Scientist: The target is bacterial dephospho-CoA kinase: MSKLILGFVGQMASGKGTAVSYLKEKYGASTYRFSGMLTDILNRLYLPNDREHLQKLSQSLRETFGEETLAKVMAEDVKNDTNNVIAIDGIRRPGDVAHLKNVPGFILVNITADIEKRFERLSKRGEKTDDLSKTFEQFKQEHNNEAEVKIEEVARDAKEWIDNNNVLENLHTQLDQLIKKYKSV

The starting minibinder is: NMTVEDLIVFIGYIEDFLDFALDRYLYYVKAGNKKKAAKAARNMDMYMGWIAELKEELEEARRAAQ

Predicted starting complex, target first:
């Protein structure tokens, strides 16, 4: 069977992380995340994962090696990974896809969900409900237009689409069907 | 009390928020917009603090699930 690389794009709180976690747990997928790559580098350097180090590292990489440096690293990492199933969380820029689309076995997957449904479930936490809910509403309002445009651009090119507005079992069933579709067995 | 799976999902959301805030910080630093860069930096601090707390909760939840 050829290597299958599922790259997930979707709006904030669409369920990308849930999908990647399921693929890891059930199919033993290698998992990759754009949002954690700077932290991985800082850890390798034995440096603190604080705001100043994140800011300085990201700026230095972009200024020295180019804006798409981390996207190129992701593409090389997944190309060199020997696992049969690989899952990428956090694709959200055209540049992310531009470097991944040429890797054999790459399939772009769009996950959709009503963001309010996901936030409603999470807002029922007991210890942090008031401050966390206020911050989610503010963040949602501030980011929806700009982030939504970029994510919509990337999502238009997705080969596969998953609707995550139902129960968790439904998401798992759709992911199982996706694996079955692209595996020879 | 959130399950292990709920905590993993929620941490992922906050990590995405952090990544967006870093991108905005770097964009506004380059554009010379000190006010918006400072706001992005404050958002980064908030998200990093929440991630740290949630990761401690995740470890507690994993122990309780044994």

Colleague: All structures and binding effects here are predictions and may be mistaken.

Scientist: After Val9Ile and Tyr13Glu, how well does this binder bind?

Colleague: Probably better than before, so this becomes the reference. On the binder's first helix, Glu13 trades tyrosine's contacts with target Ala13, Arg118 and Leu122 for a salt bridge to Arg125. Ile9 rests against target Gly17 instead of Thr18. The charge pairing may help, but both edits arrive together and the binder shifts.

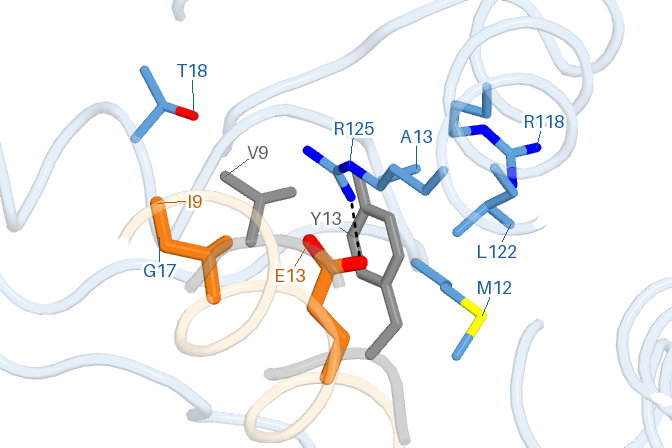
Tyr13Glu and Val9Ile near target Gly17 and Arg125, with old side chains gray, new ones orange and target residues blue. Here and below, any dashes link polar atoms that lie close in one sampled model; some don't hold up in repeat predictions, and the text doesn't count them.

Scientist: Does adding Asn1Ala, Glu5Leu, Leu26Phe and Tyr47His enhance affinity over the reference?

Colleague: No, predicted affinity is greatly diminished. Ala1 and Leu5 cannot make the side-chain hydrogen bonds to target Lys128 and Ser21, and His47 moves from target Phe139 to Thr135. Phe26 adds target Gln55 to its neighbours, but the binder shifts and its Glu13 loses the salt bridge.

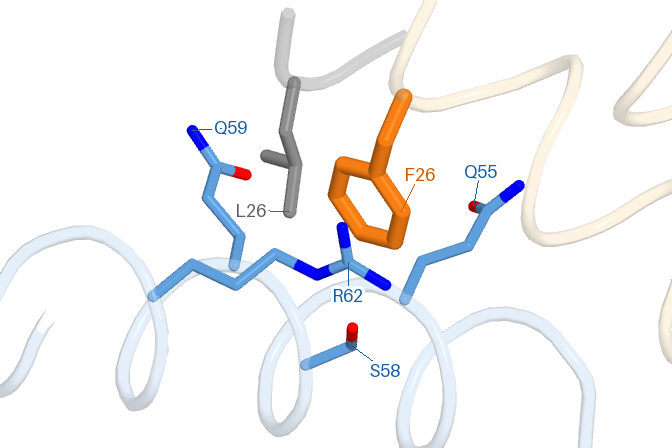
Leu26Phe beside target Gln55, Ser58, Gln59 and Arg62.

Scientist: How do Asp16Tyr, Asp19Glu, Trp50Tyr and Glu57Asp look for binding?

Colleague: Unremarkable, with predicted binding essentially unchanged. Tyr16 gives up a hydrogen bond to target Ser35 but removes a negative charge near Asp89 and lies against Lys16 and Arg92. Glu19 pairs with that arginine, while the smaller Tyr50 loses target Leu132 and Phe136. Gains and losses may cancel.

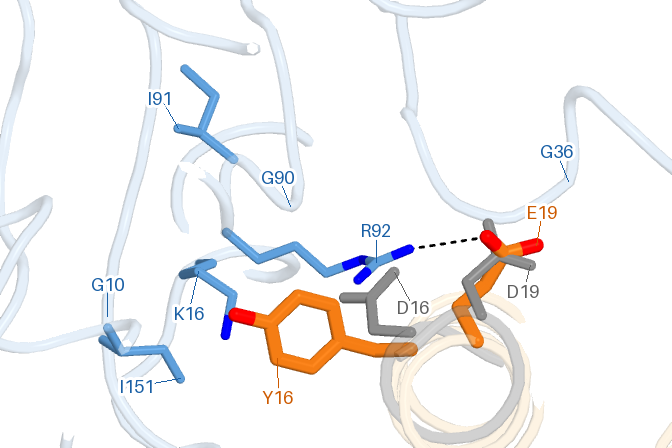
Asp16Tyr and Asp19Glu near target Lys16 and Arg92.

Scientist: Hypothetically, would Ile9Val, Gly12Ser, Phe20Gln and Ala52Asp make binding worse or better?

Colleague: Neither, by prediction. Val9 returns to target Thr18, Ser12 loses glycine's backbone hydrogen bond to target Arg33, and position 52 stays off the interface. Gln20 leaves target Glu146 and Ala147 but keeps Arg92 and adds Met12, so a ring there seems dispensable.

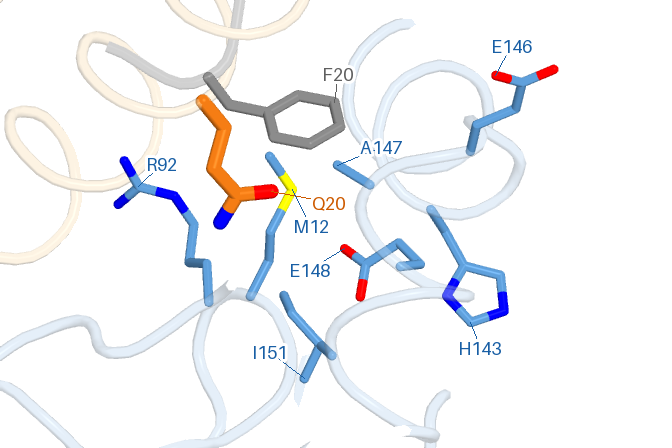
Phe20Gln among target Met12, Arg92, Glu146 and Ala147.

Scientist: After Met2Leu, Phe20Glu, Asp45Tyr and Glu57Lys, how well does it bind?

Colleague: Probably less well. Tyr45 forfeits the second helix's salt bridge to target Arg51, and Leu2 loosens the contact with target Arg125. Glu20 touches only target Met12 and brings negative charge to a site near Glu146. Any of these could contribute.

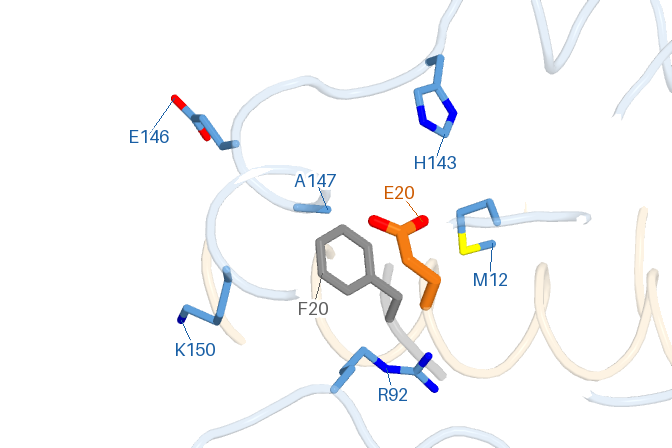
Phe20Glu near target Met12, Arg92 and Glu146.

Scientist: Does the variant with Glu13Trp, Leu22Ile, Arg24Lys and Trp50Asn show enhanced affinity?

Colleague: No, computed affinity falls sharply. Trp13 exchanges the salt bridge for packing around target Phe119 and Leu122, and the binder shifts. Ile22 largely withdraws from target Leu54, Gln55 and Ser58, and Lys24 loses arginine's pairing with target Glu146. Asn50 hydrogen-bonds to target Thr135 but no longer covers the hydrophobic Leu132 and Phe136.

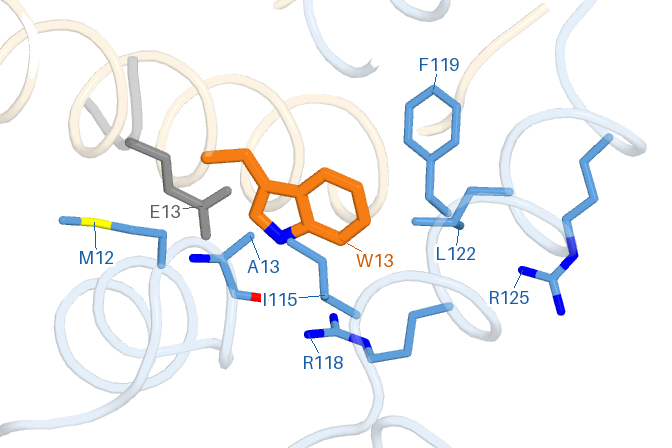
Glu13Trp among target Ala13, Phe119, Leu122 and Arg125.

Scientist: How do Asp16Asn, Phe17Tyr, Phe20Trp and Leu26Ala look?

Colleague: Very poor; modelled binding deteriorates greatly. Asn16 hydrogen-bonds to target Asp89 instead of Ser35. Tyr17 puts a hydroxyl into the nonpolar site at target Met12 and Phe139, and Trp20 loses target Glu146. Short Ala26 keeps target Arg62 but cannot reach Ser58 or Gln59, plausibly leaving a gap.

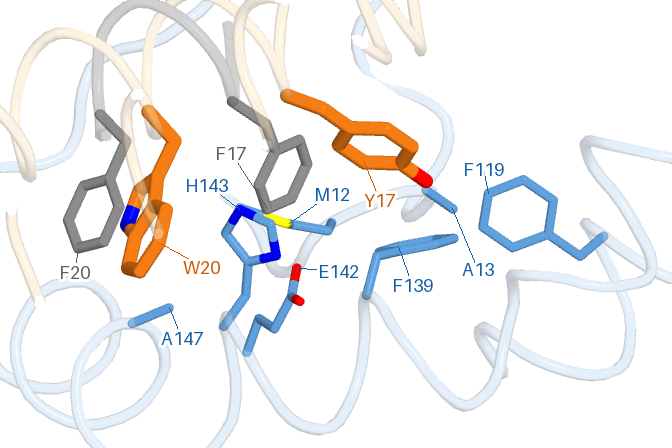
Phe20Trp and Phe17Tyr near target Met12, Phe139 and Ala147.

Scientist: Would Glu5Asp, Glu13Arg, Asp16Glu and Met46Phe make it worse or better?

Colleague: Worse, the predictions say. The shorter Asp5 loses target Ser21, and Arg13 turns positive where the reference pairs with target Arg125. Glu16 gains a salt bridge to target Lys16 but remains near the like-charged Asp89. Phe46 leaves target Thr135 and Phe139 for Gln138.

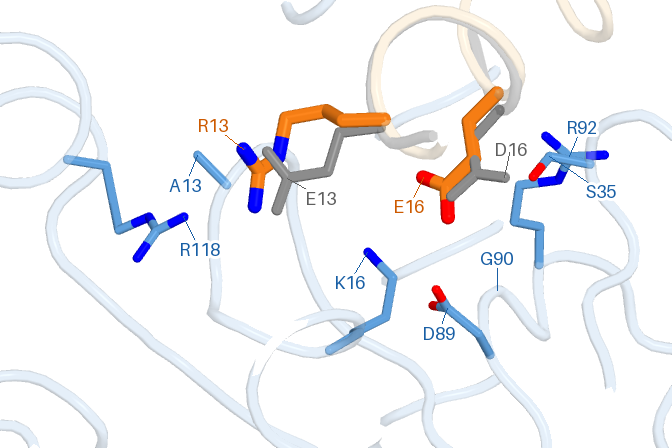
Asp16Glu and Glu13Arg near target Ala13, Lys16 and Asp89.

Scientist: After Phe17Met and Met48His, how well does it bind?

Colleague: Probably far less well. Met17 keeps target Met12 but loses Phe139 and Ala147, suggesting that the flat ring fills this site better. His48 retains target Asp50 and Arg51, dropping Leu54 and gaining a hydrogen bond to Asn49's backbone. Both edits reduce hydrophobic packing, and their effects can't be separated.

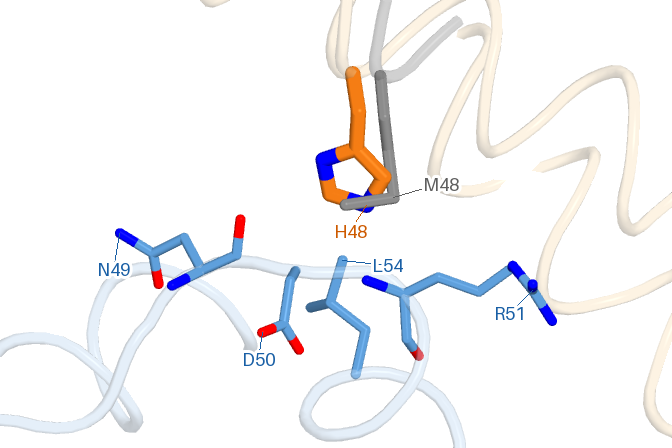
Met48His beside target Asn49, Asp50, Arg51 and Leu54.

Scientist: Do Asn1Gln, Val29Lys, Met48Leu and Trp50Tyr enhance affinity?

Colleague: Yes, predicted affinity is enhanced, and all four carry forward into the new reference. Lys29 hydrogen-bonds to target Gln59, where valine made no lasting contact. Tyr50 loses target Phe136 but still covers Leu132 and adds a hydrogen bond to Thr135. Gln1 only grazes target Lys128. Leu48 drops target Leu54 just as histidine did, so that loss alone seems tolerable. The new hydrogen bonds may explain the gain, though neither is isolated.

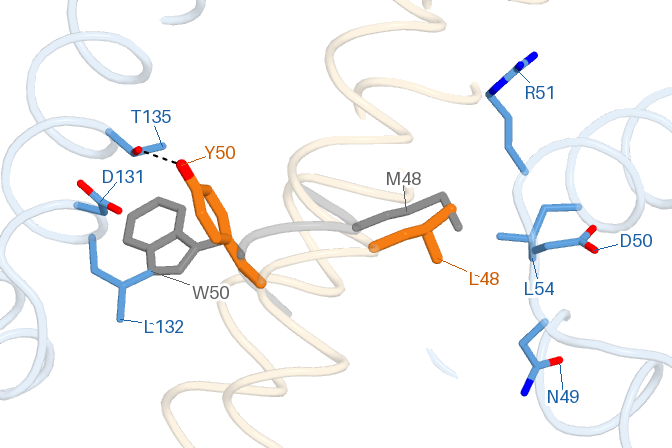
Trp50Tyr and Met48Leu near target Asp50, Arg51, Leu132 and Thr135.

Scientist: How do Asp19Leu and Lys39Ile look for binding?

Colleague: Unremarkable, with expected binding about level. Leu19 replaces a salt bridge to target Arg92 with packing against it and Phe34. The binder's Asp23 takes over the pairing, which may compensate. Lys39 had only a faint contact with target Glu142 to lose.

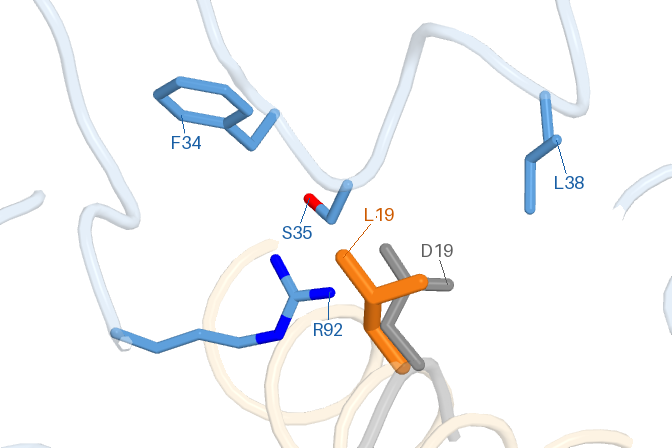
Asp19Leu beside target Phe34, Ser35 and Arg92.

Scientist: Would Ile9Val, Glu13Leu, Leu18Phe and Leu54Ser make it worse or better?

Colleague: Worse, by prediction. In this reference, Glu13 touches target Met12 and hydrogen-bonds to Ala13's backbone. Leucine cannot accept that bond and settles against target Ala13 and Leu122. Val9 loses target Gly17, and Ser54 makes no lasting contact. Phe18 packs against target Leu54, apparently without offsetting the losses.

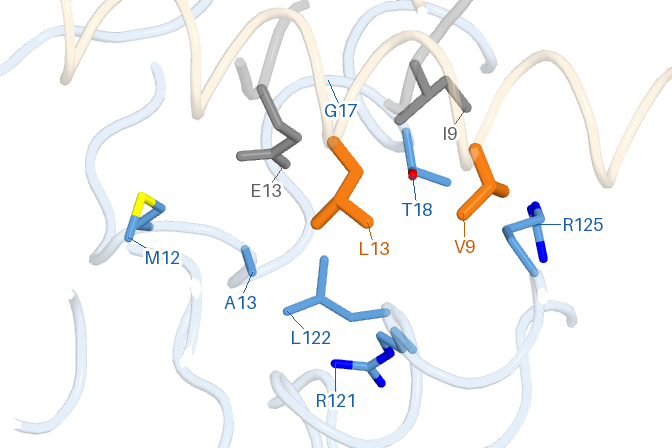
Glu13Leu and Ile9Val near target Met12, Ala13, Gly17 and Leu122.

Scientist: After Lys30Arg and Ala41Ser, how well does it bind?

Colleague: Probably about as well as before. Arg30 turns a glancing contact with target Glu67 into a salt bridge, and Ser41 swaps packing on target Arg51 for a hydrogen bond to Gln55. New polar bonds may barely repay the cost of shedding water.

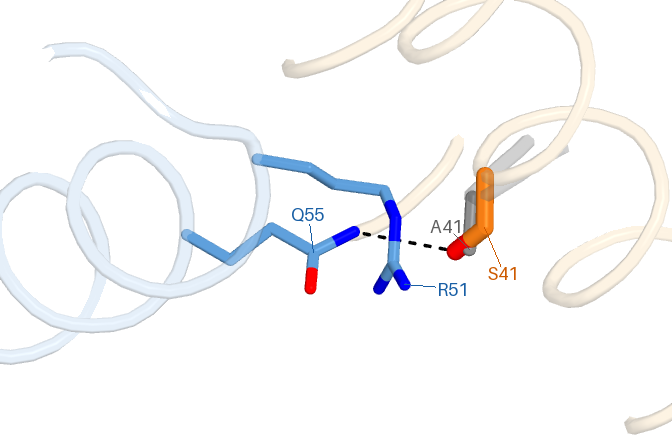
Ala41Ser beside target Arg51 and Gln55.

Scientist: Do Ile9Ala, Glu13Lys, Asp16Asn and Phe20His enhance affinity?

Colleague: No, modelled affinity is much diminished. Ala9 loses target Gly17, and Lys13 reverses the charge and loses target Met12 and Ala13. Asn16 again bonds to target Asp89, while His20 leaves target Glu146 and Ala147 for Met12 and Glu148. The binder shifts, perhaps because several neighbouring supports change together.

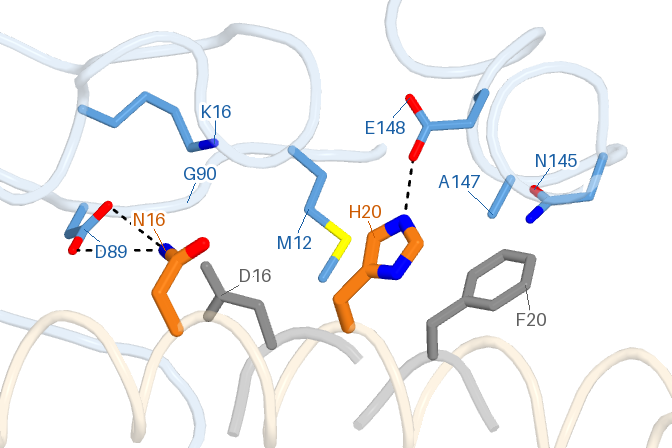
Asp16Asn and Phe20His near target Met12, Asp89 and Glu148.

Scientist: How do Glu13Phe and Asp16Glu look?

Colleague: Poor; predicted binding deteriorates. Phe13 lies against target Ala13 and Leu122 without glutamate's backbone hydrogen bond. Glu16 trades its bond to target Ser35 for a salt bridge to Lys16. Every replacement of Glu13 fares worse, which suggests a preference for glutamate, although other edits always accompany it.

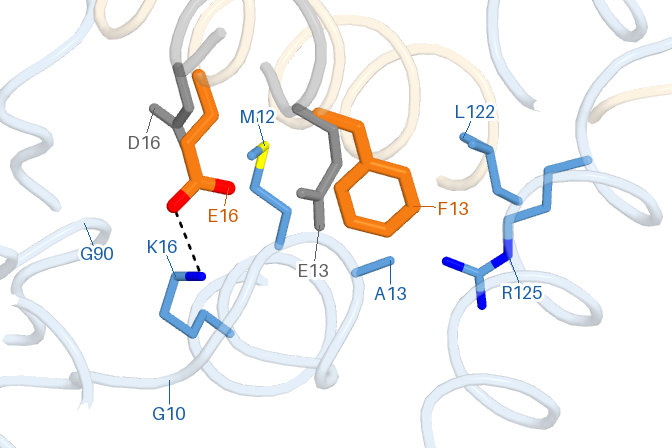
Asp16Glu and Glu13Phe near target Met12, Ala13, Lys16 and Leu122.

Scientist: Which design is best overall?

Colleague: The one combining Asn1Gln, Val9Ile, Tyr13Glu, Val29Lys, Met48Leu and Trp50Tyr, predicted to bind far better than the start: QMTVEDLIIFIGEIEDFLDFALDRYLYYKKAGNKKKAAKAARNMDMYLGYIAELKEELEEARRAAQ

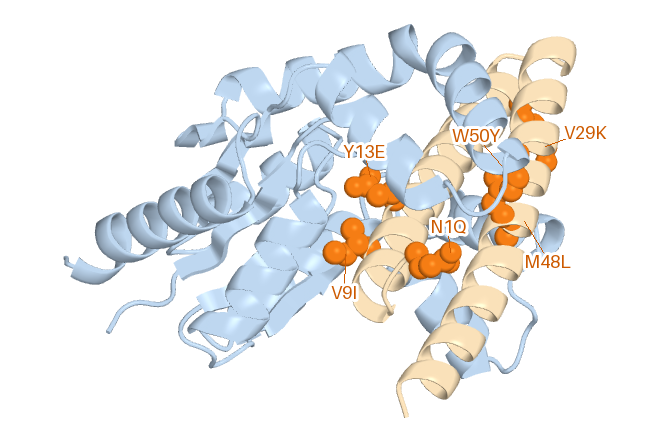
The whole final complex, with the target pale blue, the binder pale orange and side chains that differ from the start as orange spheres.

Scientist: What does this target want from a binder?

Colleague: The predictions favor hydrophobic packing interspersed with well-placed polar groups, though grouped edits leave individual contributions uncertain. On the first helix, that means Phe17 against target Met12 and Phe139, and leucines at 22 and 26 along the target helix bearing Gln55 and Ser58. Glu13 suits the target's Ala13 backbone near Arg125, Asp23 pairs with target Arg62 and Arg93, and Arg24 with target Glu146. Glu5 and Lys29 hydrogen-bond to target Ser21 and Gln59.

On the second helix, they favor Asp45 opposite target Arg51, nonpolar side chains at 44 and 48 beside it, Tyr47 on target Phe139, and an aromatic at 50 over target Leu132 and Thr135.

Binder positions 19, 30, 39 and 41 appear tolerant. The predictions argue against hydrophobic or positive residues at 13, asparagine or glutamate at 16, replacing Phe17, and shrinking Leu26 or the ring at 50.